# Side-chain swaps in a nanobody designed against SdhE

The target is the FAD assembly factor SdhE from Burkholderiales.

Target sequence: MTPPAAPSALPPQGGAPSGPAEPDPRRLLGSTDLSRLKWRCRRGLLENDLFIERFFQRHEASLTNRHADGMAVLMDLADNDLLDLLLCRREPEGELHRPEVIEVLGMLRARPPASAPAAP

Starting nanobody, numbered sequentially along the chain: QVQLVESGGGLVQAGASLRLSCAASGSLAGAKILIVGWYRQAPGKQRELVAAISSAGGRTNYADSVKGRFTISRDRAKNMVYLQMNSLKPEDTAVYYCNFILEEDDELYDSWGQGTQVTVSS

This is the structural model for those sequences.
Amino acid sequence: MTPPAAPSALPPQGGAPSGPAEPDPRRLLGSTDLSRLKWRCRRGLLENDLFIERFFQRHEASLTNRHADGMAVLMDLADNDLLDLLLCRREPEGELHRPEVIEVLGMLRARPPASAPAAP
Amino acid sequence: QVQLVESGGGLVQAGASLRLSCAASGSLAGAKILIVGWYRQAPGKQRELVAAISSAGGRTNYADSVKGRFTISRDRAKNMVYLQMNSLKPEDTAVYYCNFILEEDDELYDSWGQGTQVTVSS
Repeated sequence: MTPPAAPSALPPQGGAPSGPAEPDPRRLLGSTDLSRLKWRCRRGLLENDLFIERFFQRHEASLTNRHADGMAVLMDLADNDLLDLLLCRREPEGELHRPEVIEVLGMLRARPPASAPAAP
Repeated sequence: QVQLVESGGGLVQAGASLRLSCAASGSLAGAKILIVGWYRQAPGKQRELVAAISSAGGRTNYADSVKGRFTISRDRAKNMVYLQMNSLKPEDTAVYYCNFILEEDDELYDSWGQGTQVTVSS
């Protein structure tokens, strides 16, 4: 009988679909996922909606899975907490101090994350 | 540079009414007012939104605790914002702040007044 070549050299279980729902964070959102994100981001608080509408107008064509992850964290906040972050009244701390959150927060704040907080 | 000054606070008994005013002065050159709001902060508590109104469309938001009792309005010609507070309760005791959200050069920011004290005694 042919010796069964041990599948030790076979593709590791990395080829196994252990995380088929773990999308590439850099991949652009498909239209379904984009629509779902936009729906989830509708909060009803006037001030937050102002920032969110502007965010999608500027960025929706370039949003990735990583952006959606960061947005989801921000959208779980209470409306007043989210607004304080959007208006730069507070900076992200603790569980909010994550690269994907910081990135989308900068995008929401209506300008590219500039450098230092230089006064006029 | 927009400057905001609140007025109309005071000491009143429960059930009374007060009307807060917020005057915007200074330069608005290049800045567009998008949202005007009133916040309040009681001692030892976080500042909370009371009411807001959009500059363009008359959309309003109210905190649940003041709905039906408070009314936000604005006089666009005078750059004034008002908060009519009816049926005041001791729980409404706080410093009330006016807040404008502005857009300038594609950037959003806010400006705050110094606050006016409202005290409601039982």

All structures and binding effects here are computed estimates that no experiment has tested.

## Asn61Ile and Asp106Glu

In the binder's CDR2, Asn61 lies against target Leu45 and Leu46 and hydrogen-bonds to the backbone of Gly44 and Leu46. In CDR3, Asp106 forms a salt bridge with target Arg58, while its backbone hydrogen-bonds to Arg54.

Predicted affinity is lower, so the starting design remains the parent sequence. The variant cannot be placed reliably on SdhE. Isoleucine's inability to form side-chain hydrogen bonds may matter, as may glutamate's extra length.

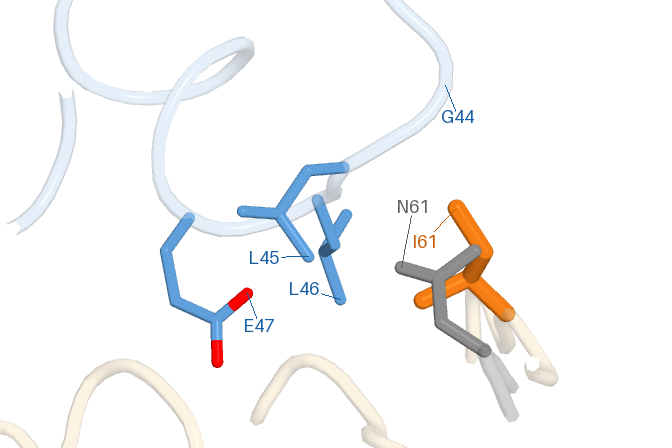
Asn61Ile beside target Gly44, Leu45, Leu46 and Glu47, with the old side chain gray, the new one orange and target residues blue. Throughout, dashed lines are the polar contacts of just the one model drawn; only those that persist from model to model count as bonds in the text.

## Ile35Gln and Ala52Trp

Binder Ile35, in CDR1, rests against target Leu46, Glu47 and Leu50, while Ala52, in CDR2, only grazes Leu46 and Glu47.

The pair is predicted to be harmful and is dropped. No dependable bound arrangement emerges. Glutamine may be too polar for the target's leucines, tryptophan too bulky for the space, or both.

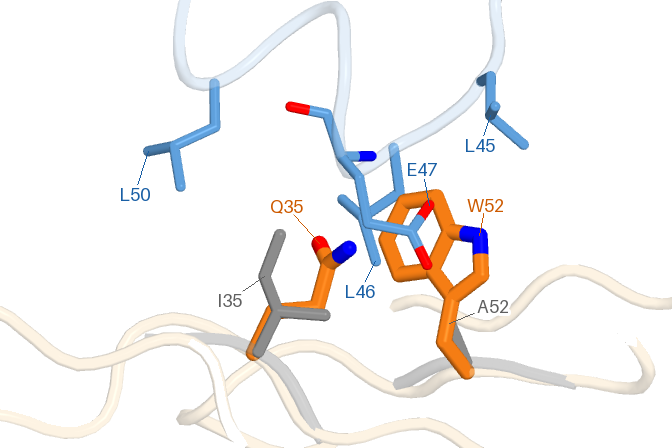
Ile35Gln and Ala52Trp, overlaid on the parent's pose, near target Leu45, Leu46, Glu47 and Leu50.

## Val36Met

Val36, in the binder's CDR1, makes no consistent contact with SdhE.

Predicted binding is improved, and this variant becomes the parent sequence. Met36 has no regular target partner either, but binder framework residue Leu49 now meets target Leu45. The effect is probably indirect, perhaps through altered packing within the nanobody.

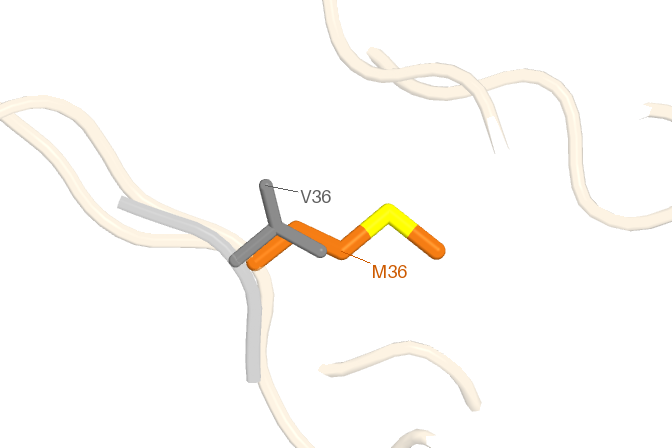
Val36Met, with no target residue near enough to draw.

## Ser54Arg

Binder Ser54, in CDR2, just brushes target Leu46.

With arginine here, predicted binding is essentially unchanged, and the swap is not kept. The new side chain does form a salt bridge with target Glu53. That attraction may only repay the cost of stripping water from the charges and restraining a flexible side chain.

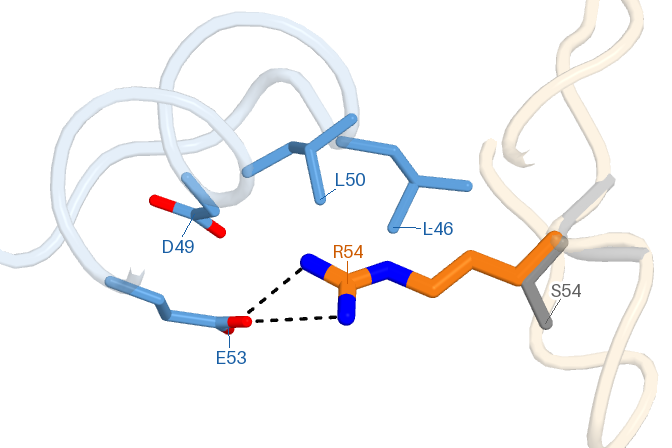
Ser54Arg near target Leu46, Asp49, Leu50 and Glu53, with the old binder overlaid on the new pose.

## Asp106Leu

In the current parent sequence, CDR3's Asp106 pairs with the charge of target Arg58, and its backbone hydrogen-bonds to target Arg54 and Arg58.

Predicted affinity is far lower, so aspartate stays. The variant's position on SdhE is too uncertain to read contacts from. Leucine is similar in size but uncharged, which suggests that an acid matters beside these arginines.

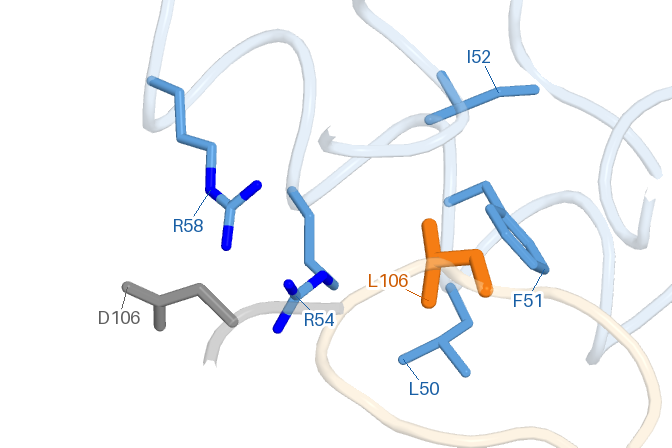
Asp106Leu, overlaid on the parent's pose, with target Leu50, Phe51, Ile52, Arg54 and Arg58.

## Leu108Glu

Binder Leu108, in CDR3, nestles against target Leu50, Phe51 and Arg54.

This swap is predicted to be very harmful and is discarded. The modelled complex has no trustworthy arrangement. Although glutamate could in principle pair with the arginine, it probably loses hydrophobic packing and forces a charge against the leucine and phenylalanine.

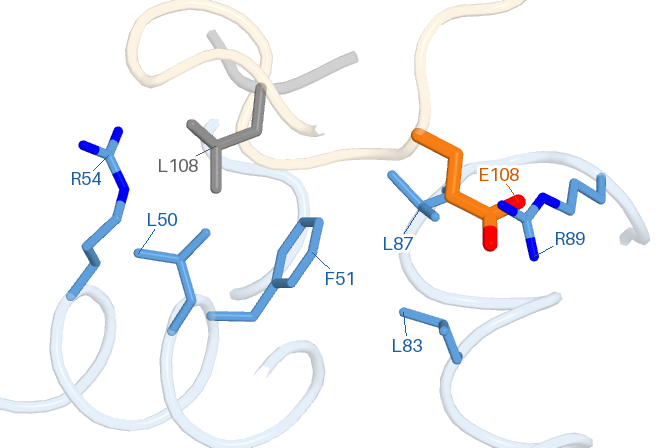
Leu108Glu, overlaid on the parent's pose, with target Leu50, Phe51, Arg54, Leu83, Leu87 and Arg89.

## Glu103Leu

Glu103, also in the binder's CDR3, makes a salt bridge with target Arg54.

Predicted binding is sharply reduced, and glutamate is retained. Where the variant would sit is unclear, but leucine cannot form that bridge, so the lost charge pairing is the likely cause.

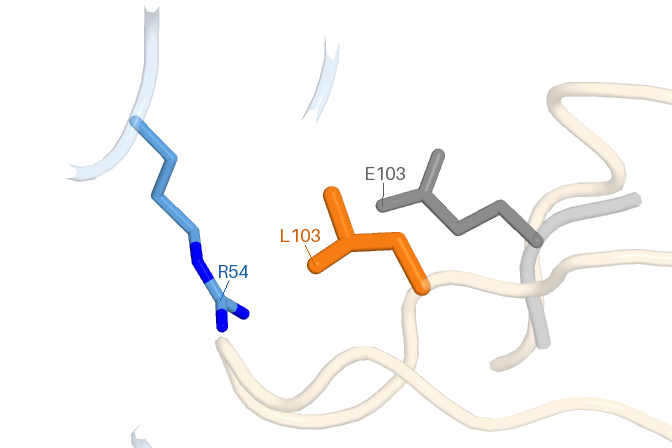
Glu103Leu beside target Arg54.

## Leu34Met and Asp110Ala

Binder Leu34, in CDR1, touches target Leu50. Asp110, in CDR3, lies against target Leu87 and forms a salt bridge with Arg89.

Predicted affinity is much higher, and both swaps enter the parent sequence. Met34 still touches Leu50, while Ala110 gives up the bridge and only skims Leu87. Elsewhere, binder Tyr39 gains contact with target Leu83, binder Leu49 with target Glu47, and binder Ile101 with target Phe51. Removing a charge beside a leucine may let the surfaces settle closer, although methionine could also be responsible.

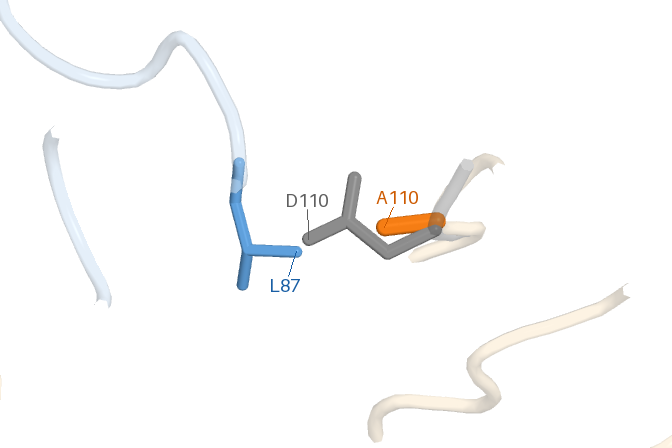
Asp110Ala beside target Leu87, with the old binder overlaid on the new pose.

## Glu107Asp

Binder Glu107, in CDR3, leans on target Arg111.

Shortening it is predicted to be harmless but no real help, and the parent sequence stands. Asp107 forms a salt bridge with target Arg58 instead, so one interaction may simply replace another of similar worth.

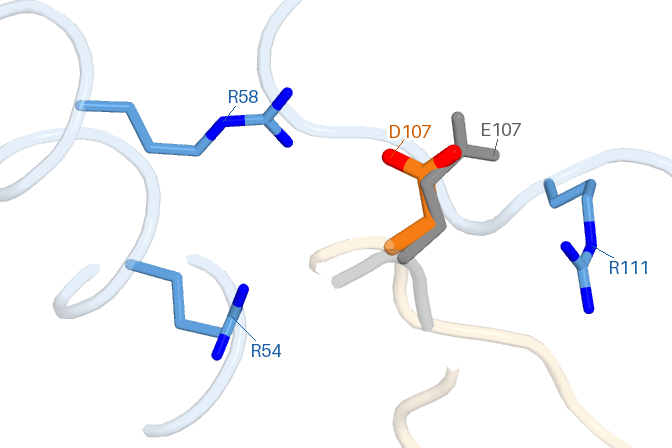
Glu107Asp among target Arg54, Arg58 and Arg111.

## Leu108Met

Besides touching target Leu50, Phe51 and Arg54, binder Leu108 now shares a backbone-to-backbone hydrogen bond with target Arg111.

Predicted binding is about the same, so leucine stays. Methionine preserves all these contacts. Set beside the glutamate variant, this suggests that the site needs a hydrophobic side chain but allows some freedom in shape.

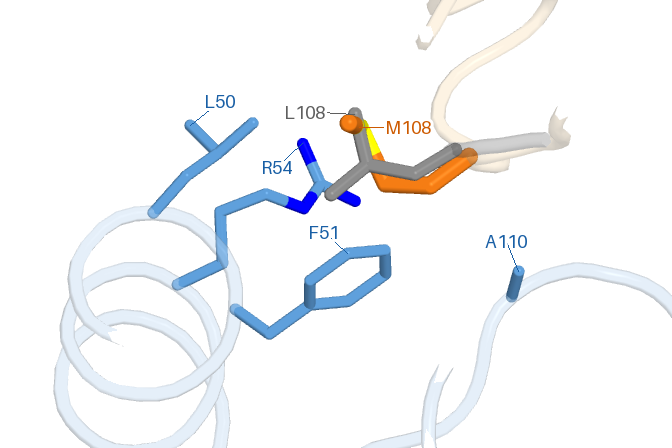
Leu108Met with target Leu50, Phe51, Arg54 and Ala110.

## Gly57Asp and Leu102Tyr

Neither Gly57 in the binder's CDR2 nor Leu102 in its CDR3 touches SdhE consistently.

Together the swaps are predicted to be helpful, and both are carried forward. The new residues also lack lasting target contacts. However, binder Tyr109 now meets target Pro112 and Pro113, and binder Gln1 reaches Pro113, while binder Glu104 loses a salt bridge to target Arg111. CDR3 may shift to fit this proline-containing loop, though which swap matters is unresolved.

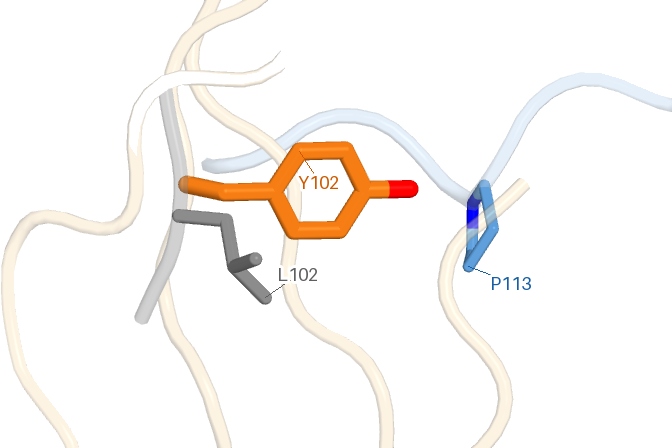
Leu102Tyr with target Pro113.

## Ile35Leu and Asn61Ala

CDR1's Ile35 sits against target Leu46, Glu47 and Leu50. CDR2's Asn61 touches target Leu45 and Leu46 and hydrogen-bonds to the latter's backbone.

The variant has lower predicted affinity and is set aside. Leu35 keeps the same partners, but Ala61 retains only packing against Leu46. Contacts shift elsewhere too: binder Leu108 trades target Leu50 for Ala110, target Glu47 trades binder Ile101 for Ala52, and target Arg58 pairs with binder Glu103 in place of Glu107. The missing hydrogen bond is a plausible cause, consistent with the Asn61Ile variant, but neither variant changes position 61 alone.

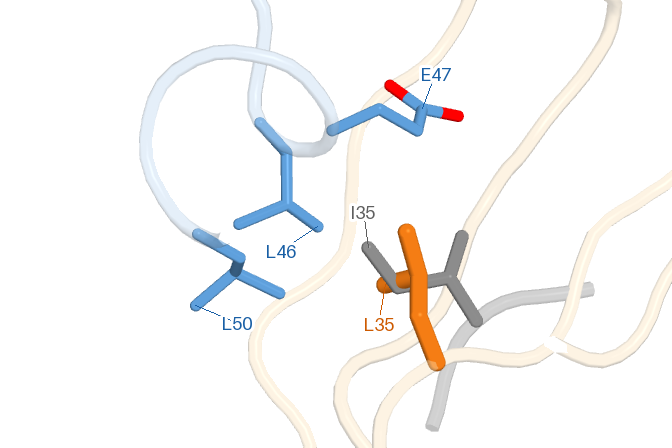
Ile35Leu against target Leu46, Glu47 and Leu50.

## Ala52Leu and Glu107Asp

CDR2's Ala52 has only glancing contact with target Leu46 and Glu47. CDR3's Glu107 now forms a salt bridge with target Arg58 as well as touching Arg111.

Predicted binding is greatly reduced, and neither swap is kept. Leu52 presses against target Leu45, Leu46 and Glu47, Asp107 pairs with target Arg54, Arg58 and Arg111, and binder Asn61 gains a hydrogen bond to the backbone of target Gly44. Meanwhile, binder Gln1, Leu49 and Ile101 lose target Pro113, Glu47 and Leu87, respectively.

Because Glu107Asp alone is neutral in an earlier parent sequence, suspicion falls on Leu52, whose bulk may displace the wider interface. New local contacts need not mean a better overall fit.

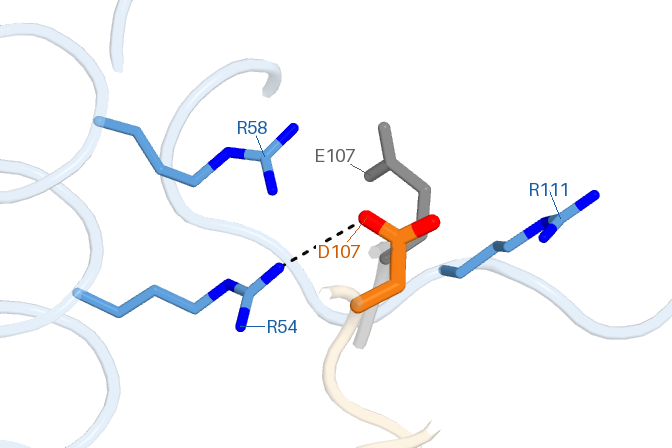
Glu107Asp with target Arg54, Arg58 and Arg111.

## Ile53Thr

Binder Ile53, in CDR2, makes marginal contact with target Leu46.

Threonine lowers predicted affinity and is not adopted. Its contact with Leu46 is just as faint, so the interface does not explain the result. Isoleucine may help support the shape of CDR2.

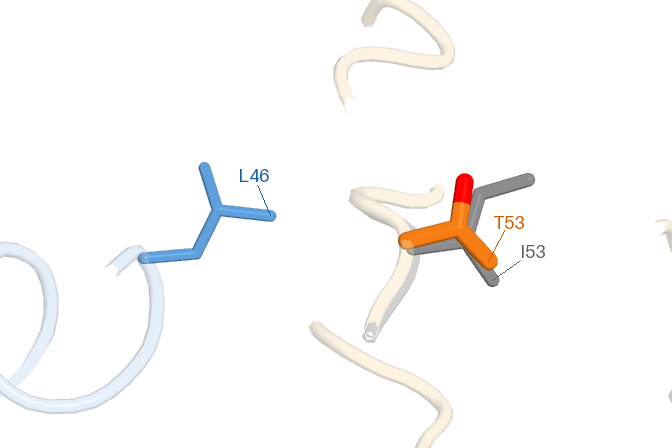
Ile53Thr near target Leu46.

## Leu28Phe and Ala31Ile

Leu28 and Ala31, in the binder's CDR1, have no persistent partners on SdhE.

The swaps leave predicted binding roughly unchanged and are not kept. Neither larger side chain engages the target, which probably explains why the added hydrophobic bulk brings nothing.

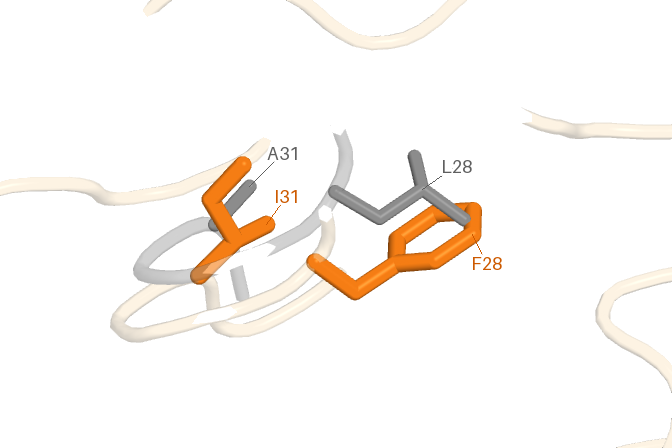
Leu28Phe and Ala31Ile, with no target residue close enough to show.

## The resulting design and what SdhE wants from a binder

The best design carries Leu34Met, Val36Met, Gly57Asp, Leu102Tyr and Asp110Ala. Its predicted binding is much improved over the start, and its interface is modelled with moderate confidence.

Final sequence: QVQLVESGGGLVQAGASLRLSCAASGSLAGAKIMIMGWYRQAPGKQRELVAAISSADGRTNYADSVKGRFTISRDRAKNMVYLQMNSLKPEDTAVYYCNFIYEEDDELYASWGQGTQVTVSS

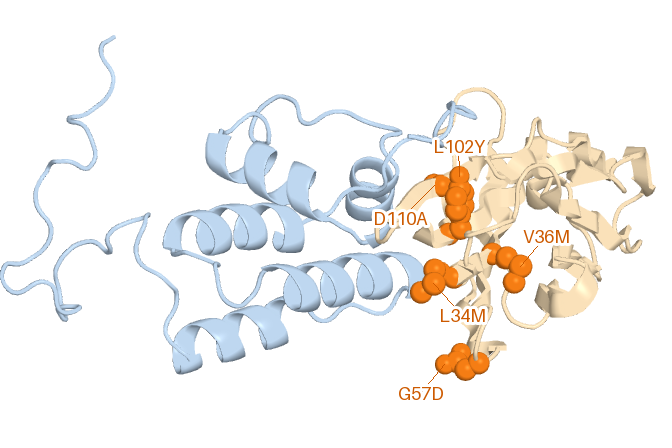
The whole final complex, with SdhE pale blue, the binder pale orange and side chains that differ from the start as orange spheres.

The predictions favor a hydrophobic center. Binder Met34, Ile35, Leu49, Ile101 and Leu108 cover target Leu45, Leu46, Leu50, Phe51, Leu83 and Leu87, while binder Tyr39 adds packing and a hydrogen bond to target Glu47. Position 108 accepts leucine or methionine, but glutamate there is strongly disfavored.

Beside this center, they favor acids facing target Arg54 and Arg58. Binder Glu103 and Asp106 each fare very poorly as leucine, whereas position 107 tolerates either acid when changed alone. Some salt bridges are dispensable, since the largest predicted gain comes when Ala110, together with Met34, replaces a residue that forms one.

Near target Leu45 and Leu46, paired swaps tentatively favor isoleucine at binder position 35, a small residue at 52 and a hydrogen-bonding asparagine at 61. Bulk at 52 appears best avoided. Residues with little or no target contact also count: the predictions prefer Met36, Ile53 and the combination of Asp57 with Tyr102, perhaps because they position the loops that meet SdhE.